Tuning a nanobody against a Xanthomonadales thioesterase domain protein

Our story begins with a glutamate on a beta strand of the target, a thioesterase domain-containing protein from Xanthomonadales. Two loops of a 125-residue nanobody gathered around it. Every structure and effect I describe came from comparing computed predictions, and none was measured.

The target: MTRVVFETVLEVRWRDLDAFNHVNNASYLGYIEEARVRWFKSLSHDWAGETAAPIMAAVAVNYRRPINWPETVRVELFAERIGGKSLTLGHRILAAGDEATLYCDGHTVLVWVDRGGQSVPLPENVRAACA

The starting binder, numbered sequentially rather than by an antibody scheme: QVQLVESGGGLVQAGGSLRLSCAASGRNLNLYVMGWFRQAPGKEREFVAAIYLANDIAYYADSVKGRFTISRDNAKNTVYLQMNSLKPEDTAVYYCAARPLRGRTGNSPEAFAYWGQGTQVTVSS

The predicted pose of the binder on its target:
């Protein structure tokens, strides 16, 4: 079983919705990104000052069920593949109160680059968090 | 380590209210979820409510939605469970619990690493 490296909870906002009380597809990516940023912040108190930054090389999102408002979701992140310079970070979005309700799963491929745009090894704190 | 101490349990008539408190101590508590579980005689421990200490977002088991509210005092490391419209089926030992934001997650008791001693809530008909 893939180990959760970080999870967080988000309240769905009315502004996340389309006209039919469904969270629009782009907002799912926002929830996943928010969880990812919160994870990085938890690993380093000066995370915004790092000289290397992850960039998204690819993303896959499987939309399993529509999310309605009001709702509280839990976003779980998993280390699916750990490379030298890249990380495949899996995700799940679930109903926080009813764990049987899966809204979304998938993954994001992240590559670390320095300020000059050159790829660099994963930061030690990220690698340690995924071990 | 995280230490948890519950208080506020007691006897109340159906339809009444009680407020439970859980005092937490430890380092980096903002990296934890705190929650309430309950265990009636002869039953498994079940999830009641949880709150994320980083952002105060809360969620609830369906059986208590609209009747119970979990909250915390931002100035203190104390989490509260306000229980309104109590029913005899709410009778149980209530436990405060905490888990980190990694590893085993979710609402099962097995995901929670730290537990209080429990406080009895009895709702009479």
């Amino acid at each position: 079983m893939t180990r959760v490296v970080f999870e967080t909870v988000l309240e769905v906002r009315w502004r996340d919705l389309d006209a039919f009380n469904h969270v629009n597809n782009a907002s799912y990516l926002g929830y996943i990104e928010e969880a990812r940023v919160r994870w990085f912040k938890s690993l380093s108190h000066d995370w915004a000052g790092e000289t290397a930054a992850p960039i998204m090389a690819a993303v896959a999102v499987n939309y399993r069920r529509p999310i309605n408002w009001p709702e509280t979701v839990r976003v779980e992140l998993f280390a699916e593949r750990i490379g030298g310079k890249s990380l495949t970070l899996g995700h799940r979005i679930l109903a926080a109160g009813d764990e049987a309700t899966l809204y979304c799963d998938g993954h994001t491929v992240l590559v670390w680059v320095d300020r000059g745009g050159q790829s660099v090894p994963l930061p030690e704190n990220v690698r340690a968090a995924c071990a | 380590q995280v230490q948890l101490v519950e208080s506020g349990g007691g006897l109340v008539q159906a339809g009444g209210s009680l407020r439970l408190s859980c005092a937490a101590s430890g380092r980096n508590l903002n990296l934890y979820v705190m929650g309430w579980f309950r265990q009636a005689p002869g039953k498994e421990r079940e999830f009641v409510a949880a709150i994320y200490l980083a952002n105060d977002i809360a969620y609830y088991a369906d059986s208590v939605k609209g009747r119970f509210t979990i909250s915390r005092d931002n100035a203190k490391n104390t989490v509260y469970l306000q229980m309104n419209s109590l029913k005899p089926e709410d009778t149980a030992v209530y436990y405060c619990a905490a888990r980190p934001l990694r590893g085993r997650t979710g609402n099962s008791p097995e995901a929670f690493a730290y537990w209080g001693q429990g406080t009895q809530v009895t709702v009479s008909s």

That glutamate, Glu7, made a salt bridge with binder Arg99 and a hydrogen bond with binder Tyr52. The binder's CDR3 lay along target Val4 to Glu7 and reached the loop from Ala96 to Glu99, while CDR2 covered the area around target Val9. Each mutant was built from, and compared with, the best design so far, which I call the reference.

Mutant 1. With binder Leu101 to Lys and Asn107 to Lys, both in CDR3, the proteins were predicted to associate far less readily. Leu101 had rested against target Phe6 and Glu7, and Asn107 had hydrogen-bonded to the backbone of target Ala96. No reliable complex emerged, perhaps because lysine replaced neither a compact hydrophobe nor a short amide well.

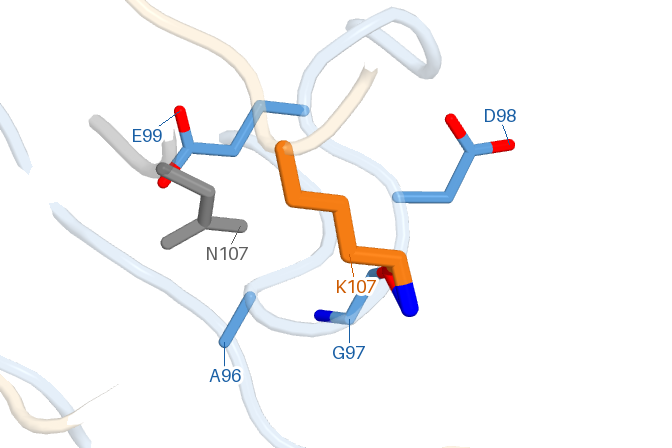
Asn107 to Lys near target Ala96 and Glu99, with the old side chain gray, the new one orange and target residues blue. The close-ups each come from a single predicted structure, whose polar contacts are dashed; a bond that most other predictions lack is treated as absent in the text.

Mutant 2. After binder Leu101 to Trp and Arg102 to Val, modelled binding moved sharply downward. These neighbours had covered target Val5 through Glu7. Both replacements were hydrophobic, yet the binder found no convincing position, so shape may have mattered more than greasiness.

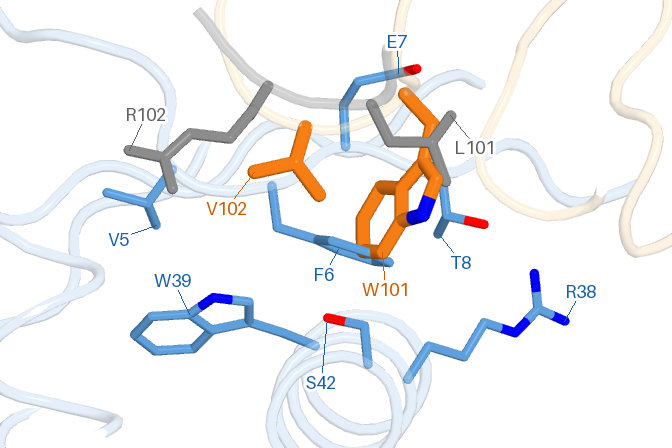
Leu101 to Trp and Arg102 to Val, overlaid on the reference pose beside target Val5, Phe6 and Glu7.

Mutant 3. The binder carrying Leu101 to Phe and Asn107 to Gly was predicted to grip far less tightly. A ring replaced the leucine beside target Phe6, and glycine removed the amide that had reached target Ala96. The resulting geometry was uncertain, and either change could have been responsible.

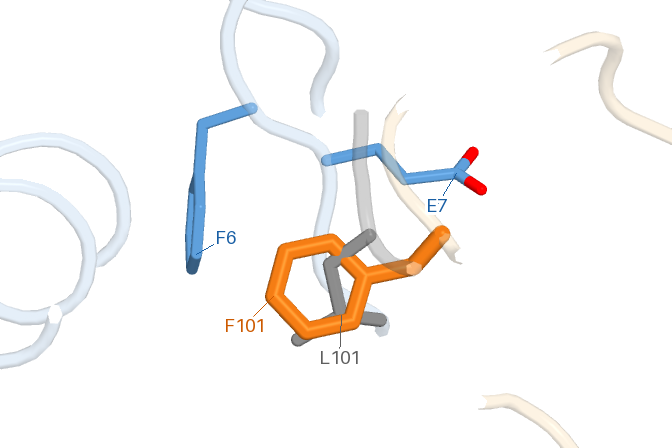
Leu101 to Phe beside target Phe6 and Glu7.

Mutant 4. Changing binder Thr105 to Met and Asn107 to Leu hurt predicted binding badly. Thr105 had hydrogen-bonded to target Arg74 and Glu76. Neither new side chain could supply its predecessor's polar bonds, which may explain why no clear binding mode remained.

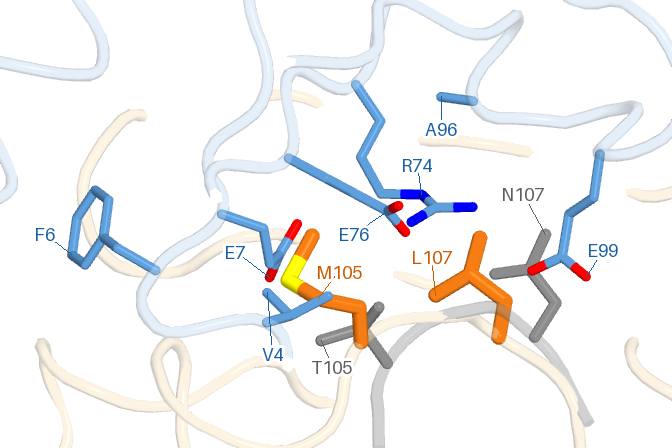
Thr105 to Met and Asn107 to Leu, overlaid on the reference pose near target Arg74, Glu76 and Ala96.

Mutant 5. Tyr52 to Asn and Ser108 to Thr on the binder sent computed binding far down. Tyr52, in CDR2, had lain across target Glu7, Thr8 and Val9, whereas Ser108 only grazed target Glu99. I suspect the lost ring, although the mutant gave no dependable structure to check.

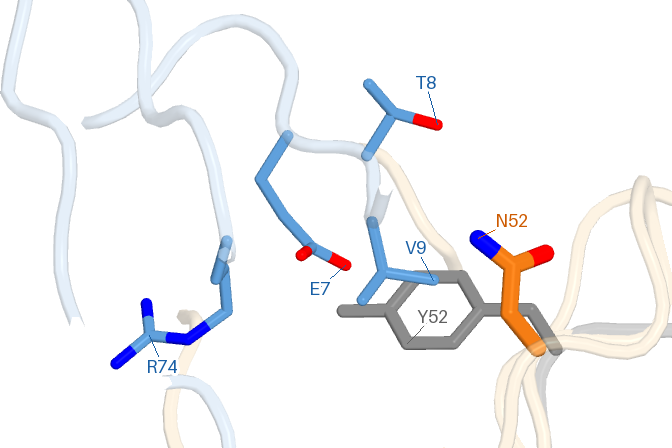
Tyr52 to Asn, overlaid on the reference pose by target Glu7, Thr8 and Val9.

Mutant 6. Binder Arg102 to Gln and Ser108 to Arg were evaluated together, and neither helped nor hurt predicted binding appreciably. Glutamine kept the contact with target Val5 and removed a positive charge near target Arg3, while the new arginine only brushed target Glu99. The starting design remained the reference.

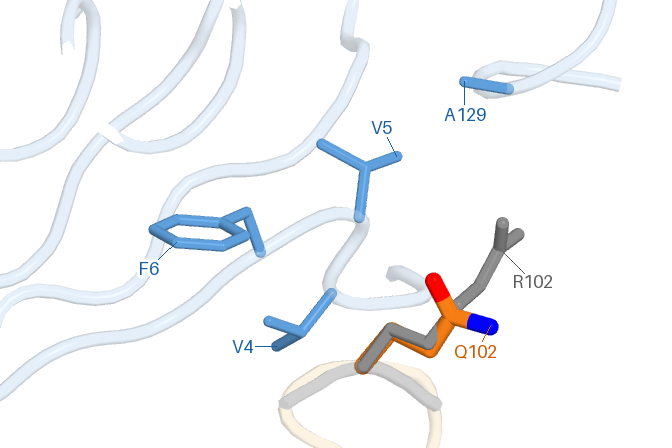
Arg102 to Gln near target Val4, Val5 and Phe6.

Mutant 7. With Tyr52 to Asn and Leu101 to Trp, the binder was expected to associate far less readily. Both original residues had touched and hydrogen-bonded to target Glu7, the leucine bonding through its backbone. Shrinking one while enlarging the other left no credible complex.

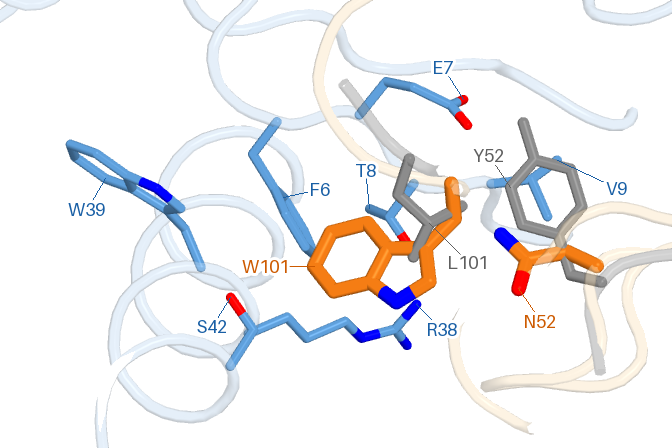
Tyr52 to Asn and Leu101 to Trp, overlaid on the reference pose along target Phe6 to Val9.

Mutant 8. Per the model, binding moved steeply downward after binder Tyr52 to Asn and Tyr59 to Leu. Tyr59 had leaned on target Ala96 and Gly97, so CDR2 lost rings facing both the strand and the loop. That lost surface plausibly explains its now uncertain placement.

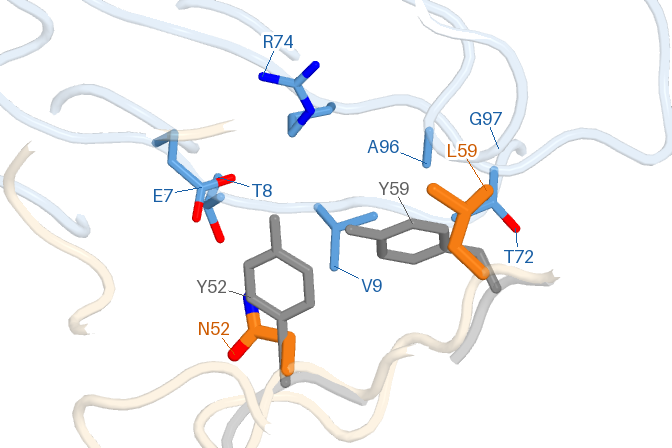
Tyr52 to Asn and Tyr59 to Leu, overlaid on the reference pose near target Glu7, Ala96 and Gly97.

Mutant 9. The binder with Arg99 to Lys and Asn107 to His was predicted to grip much less tightly. Charge and polarity survived, but a trustworthy pose did not. The bonds to target Glu7 and Ala96 may have depended on exact side-chain geometry.

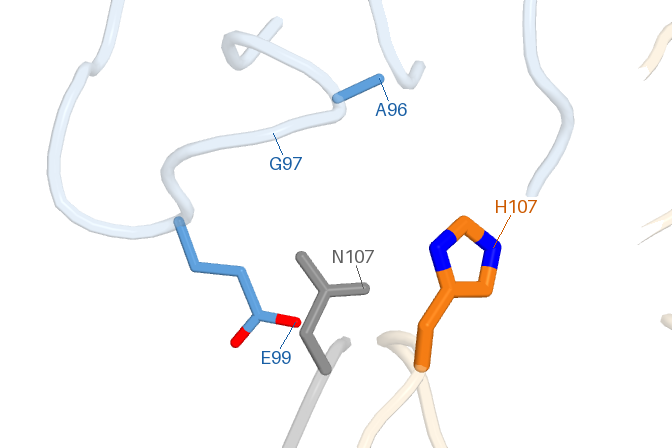
Asn107 to His beside target Ala96, Gly97 and Glu99.

Mutant 10. Changing binder Gly103 to Arg and Asn107 to Val greatly hurt modelled binding. Gly103 had paired backbone to backbone with target Val4, a close approach that arginine might obstruct. With the amide also gone and the complex unresolved, I cannot separate the two effects.

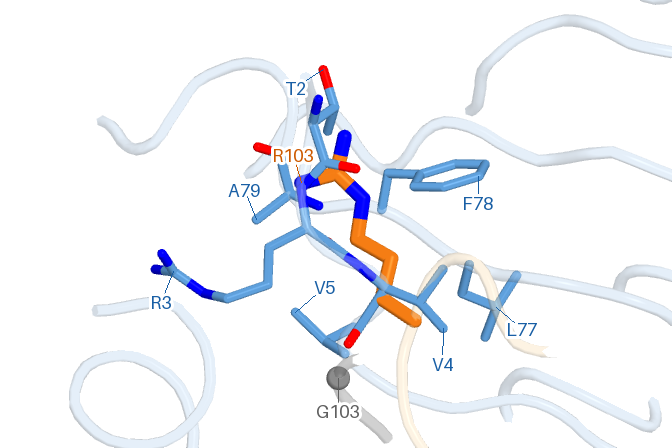
Gly103 to Arg, overlaid on the reference pose near target Arg3, Val4 and Val5.

Mutant 11. Ile57 to Phe and Arg102 to Lys on the binder brought predicted binding up, giving a new reference. Position 57 kept target Val9 but traded Leu10 and Glu11 for Thr72 and Ala96. Lysine held target Val5 without the close approach to Arg3, possibly easing repulsion. Elsewhere, binder Leu31 met target Ser42 and binder Arg99 no longer sat close to target Arg74, while the two CDR2 tyrosines lost target Thr8 and Ala96. Neither change was tested alone.

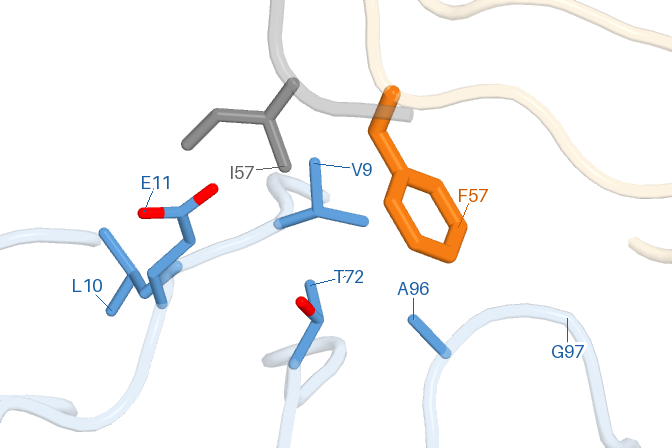
Ile57 to Phe among target Val9, Glu11, Thr72 and Ala96.

Mutant 12. Binder Phe57 to Val and Ala58 to Asn, evaluated together, left predicted binding about level. Valine touched target Val9 and Glu11, asparagine found no steady partner, and the surrounding shifts I just described reversed. The ring therefore seemed dispensable, but the reference stayed.

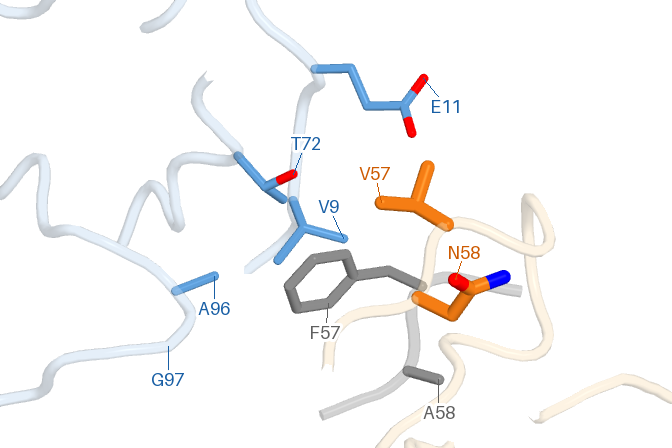
Phe57 to Val and Ala58 to Asn near target Val9, Glu11 and Thr72.

Mutant 13. With Asn55 to Gly and Tyr59 to Phe, the binder was predicted to associate far less readily. Asn55 had hydrogen-bonded to the backbone of target Val9, and Tyr59 had rested on target Gly97. Neither replacement held a lasting contact, suggesting that the amide, the hydroxyl or both helped seat CDR2.

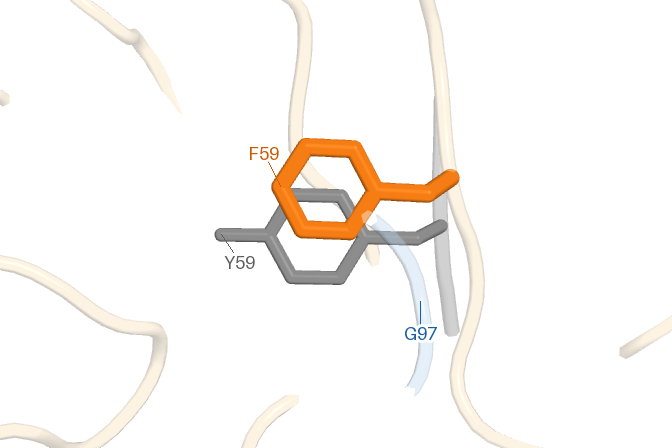
Tyr59 to Phe beside target Gly97.

Mutant 14. After binder Ala54 to Asp and Phe57 to Val, modelled binding moved upward, and both changes entered the reference. Aspartate only skimmed target Thr8, while valine again met target Val9 and Glu11. The tyrosines regained target Thr8 and Ala96, though binder Leu101 lost its packing against target Glu7 and binder Arg99 again neared target Arg74. Valine had brought no gain in mutant 12, which hints at the aspartate, but the contacts do not explain the improvement.

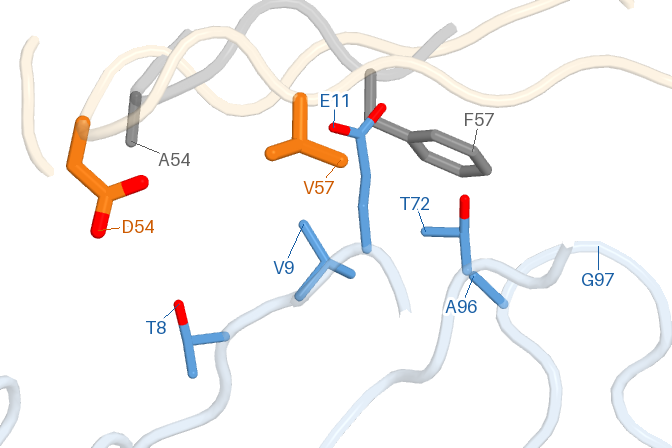
Ala54 to Asp and Phe57 to Val near target Thr8, Val9 and Glu11.

Mutant 15. The binder bearing Leu101 to Arg and Asn107 to Gly was predicted to grip far less tightly. Arginine kept the leucine's contacts and added hydrogen bonds to target Thr8 and the Glu7 backbone. Glycine kept its backbone bond to target Glu99 but lost the packing there and the bond to Ala96. Those losses, or the cost of confining a charged side chain, may have outweighed the new bonds.

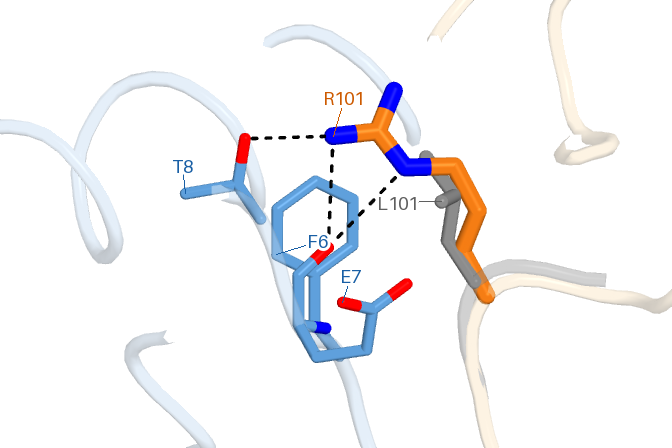
Leu101 to Arg beside target Phe6, Glu7 and Thr8.

Mutant 16. Changing binder Tyr52 to Phe and Ser108 to Pro severely hurt computed binding. Phenylalanine lacked the hydroxyl that had bonded to target Glu7, and proline could have distorted CDR3. Either might explain why no well-defined complex formed.

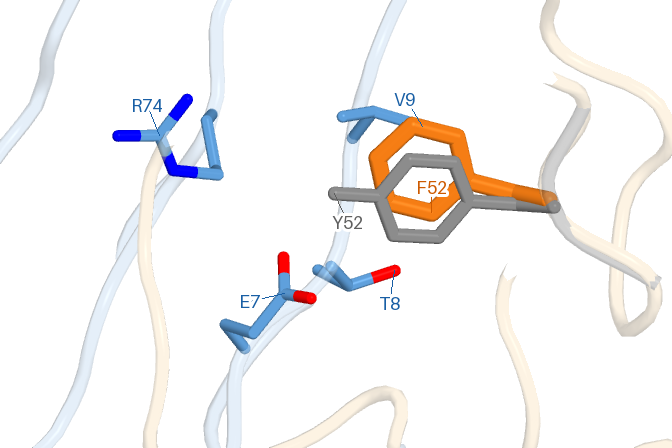
Tyr52 to Phe, overlaid on the reference pose by target Glu7, Thr8 and Val9.

Mutant 17. Leu31 to Gln and Tyr59 to Trp on the binder took predicted binding far down. Leu31, in CDR1, had scarcely reached target Ser42, so a poor fit of tryptophan against target Ala96 and Gly97 seems the likelier cause. The structure was too uncertain to confirm it.

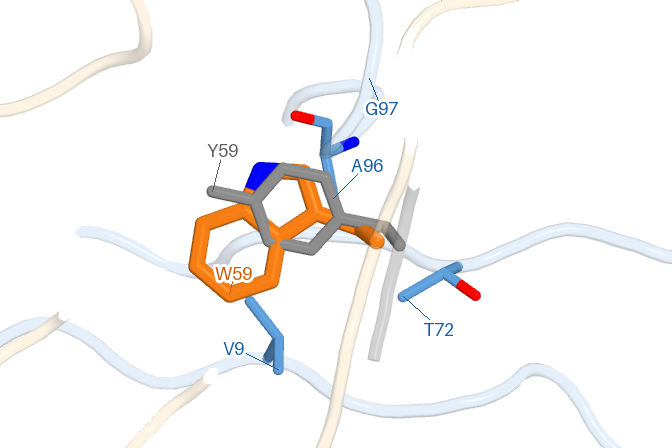
Tyr59 to Trp near target Ala96 and Gly97.

Mutant 18. Binder Ala58 to Asn and Thr105 to Ser were evaluated together and helped predicted binding, so both were kept. Position 58 still only grazed target Thr72. In the reference, threonine had pressed against target Val4, Glu7 and Glu76, bonding only to Glu76. Serine gave up that packing and bonded to both Arg74 and Glu76. The smaller residue may have aimed its hydroxyl more freely, though it was never tested alone.

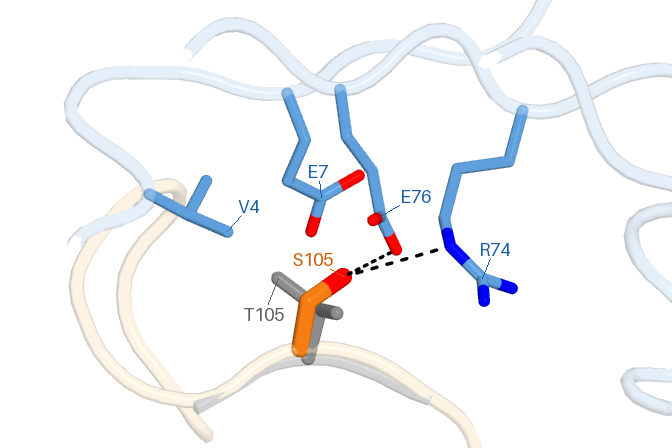
Thr105 to Ser among target Val4, Glu7, Arg74 and Glu76.

That mutant was the best overall, with a confidently modelled interface and predicted binding far above the start. It carried Ala54 to Asp, Ile57 to Val, Ala58 to Asn, Arg102 to Lys and Thr105 to Ser.

Its sequence: QVQLVESGGGLVQAGGSLRLSCAASGRNLNLYVMGWFRQAPGKEREFVAAIYLDNDVNYYADSVKGRFTISRDNAKNTVYLQMNSLKPEDTAVYYCAARPLKGRSGNSPEAFAYWGQGTQVTVSS

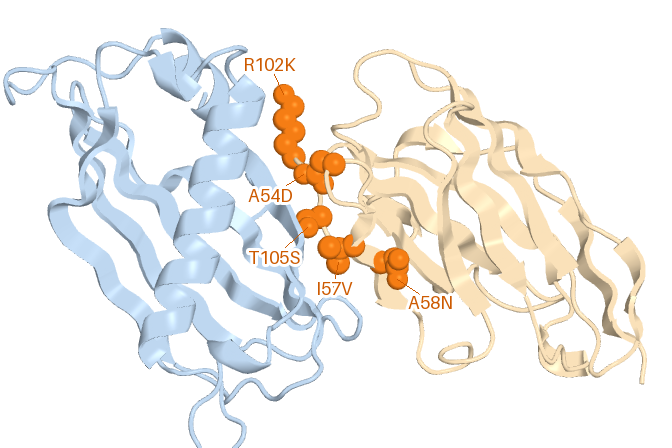
The whole final complex, with the target pale blue, the binder pale orange and side chains that differ from the start as orange spheres.

So what did this target want? Around its Glu7, the predictions favored a binder with tyrosine at 52, arginine at 99 and leucine at 101. They favored backbone pairing through binder Leu101 and Gly103, short amides at 55 and 107 to reach the target backbone, tyrosine at 59 against the target loop, and a small hydroxyl side chain at 105 for target Arg74 and Glu76. There was more latitude at binder 57, where hydrophobes of different sizes covered target Val9, and at 102, where lysine or glutamine covered target Val5 without bringing a like charge close to Arg3.

Because changes came in pairs, blame on any single one remains tentative. Still, every mutant that replaced binder Tyr52, Tyr59, Leu101 or Asn107 fared far worse. The predictions favored leaving those alone, avoiding extra bulk or lost hydrogen bonds there, and making modest changes around them.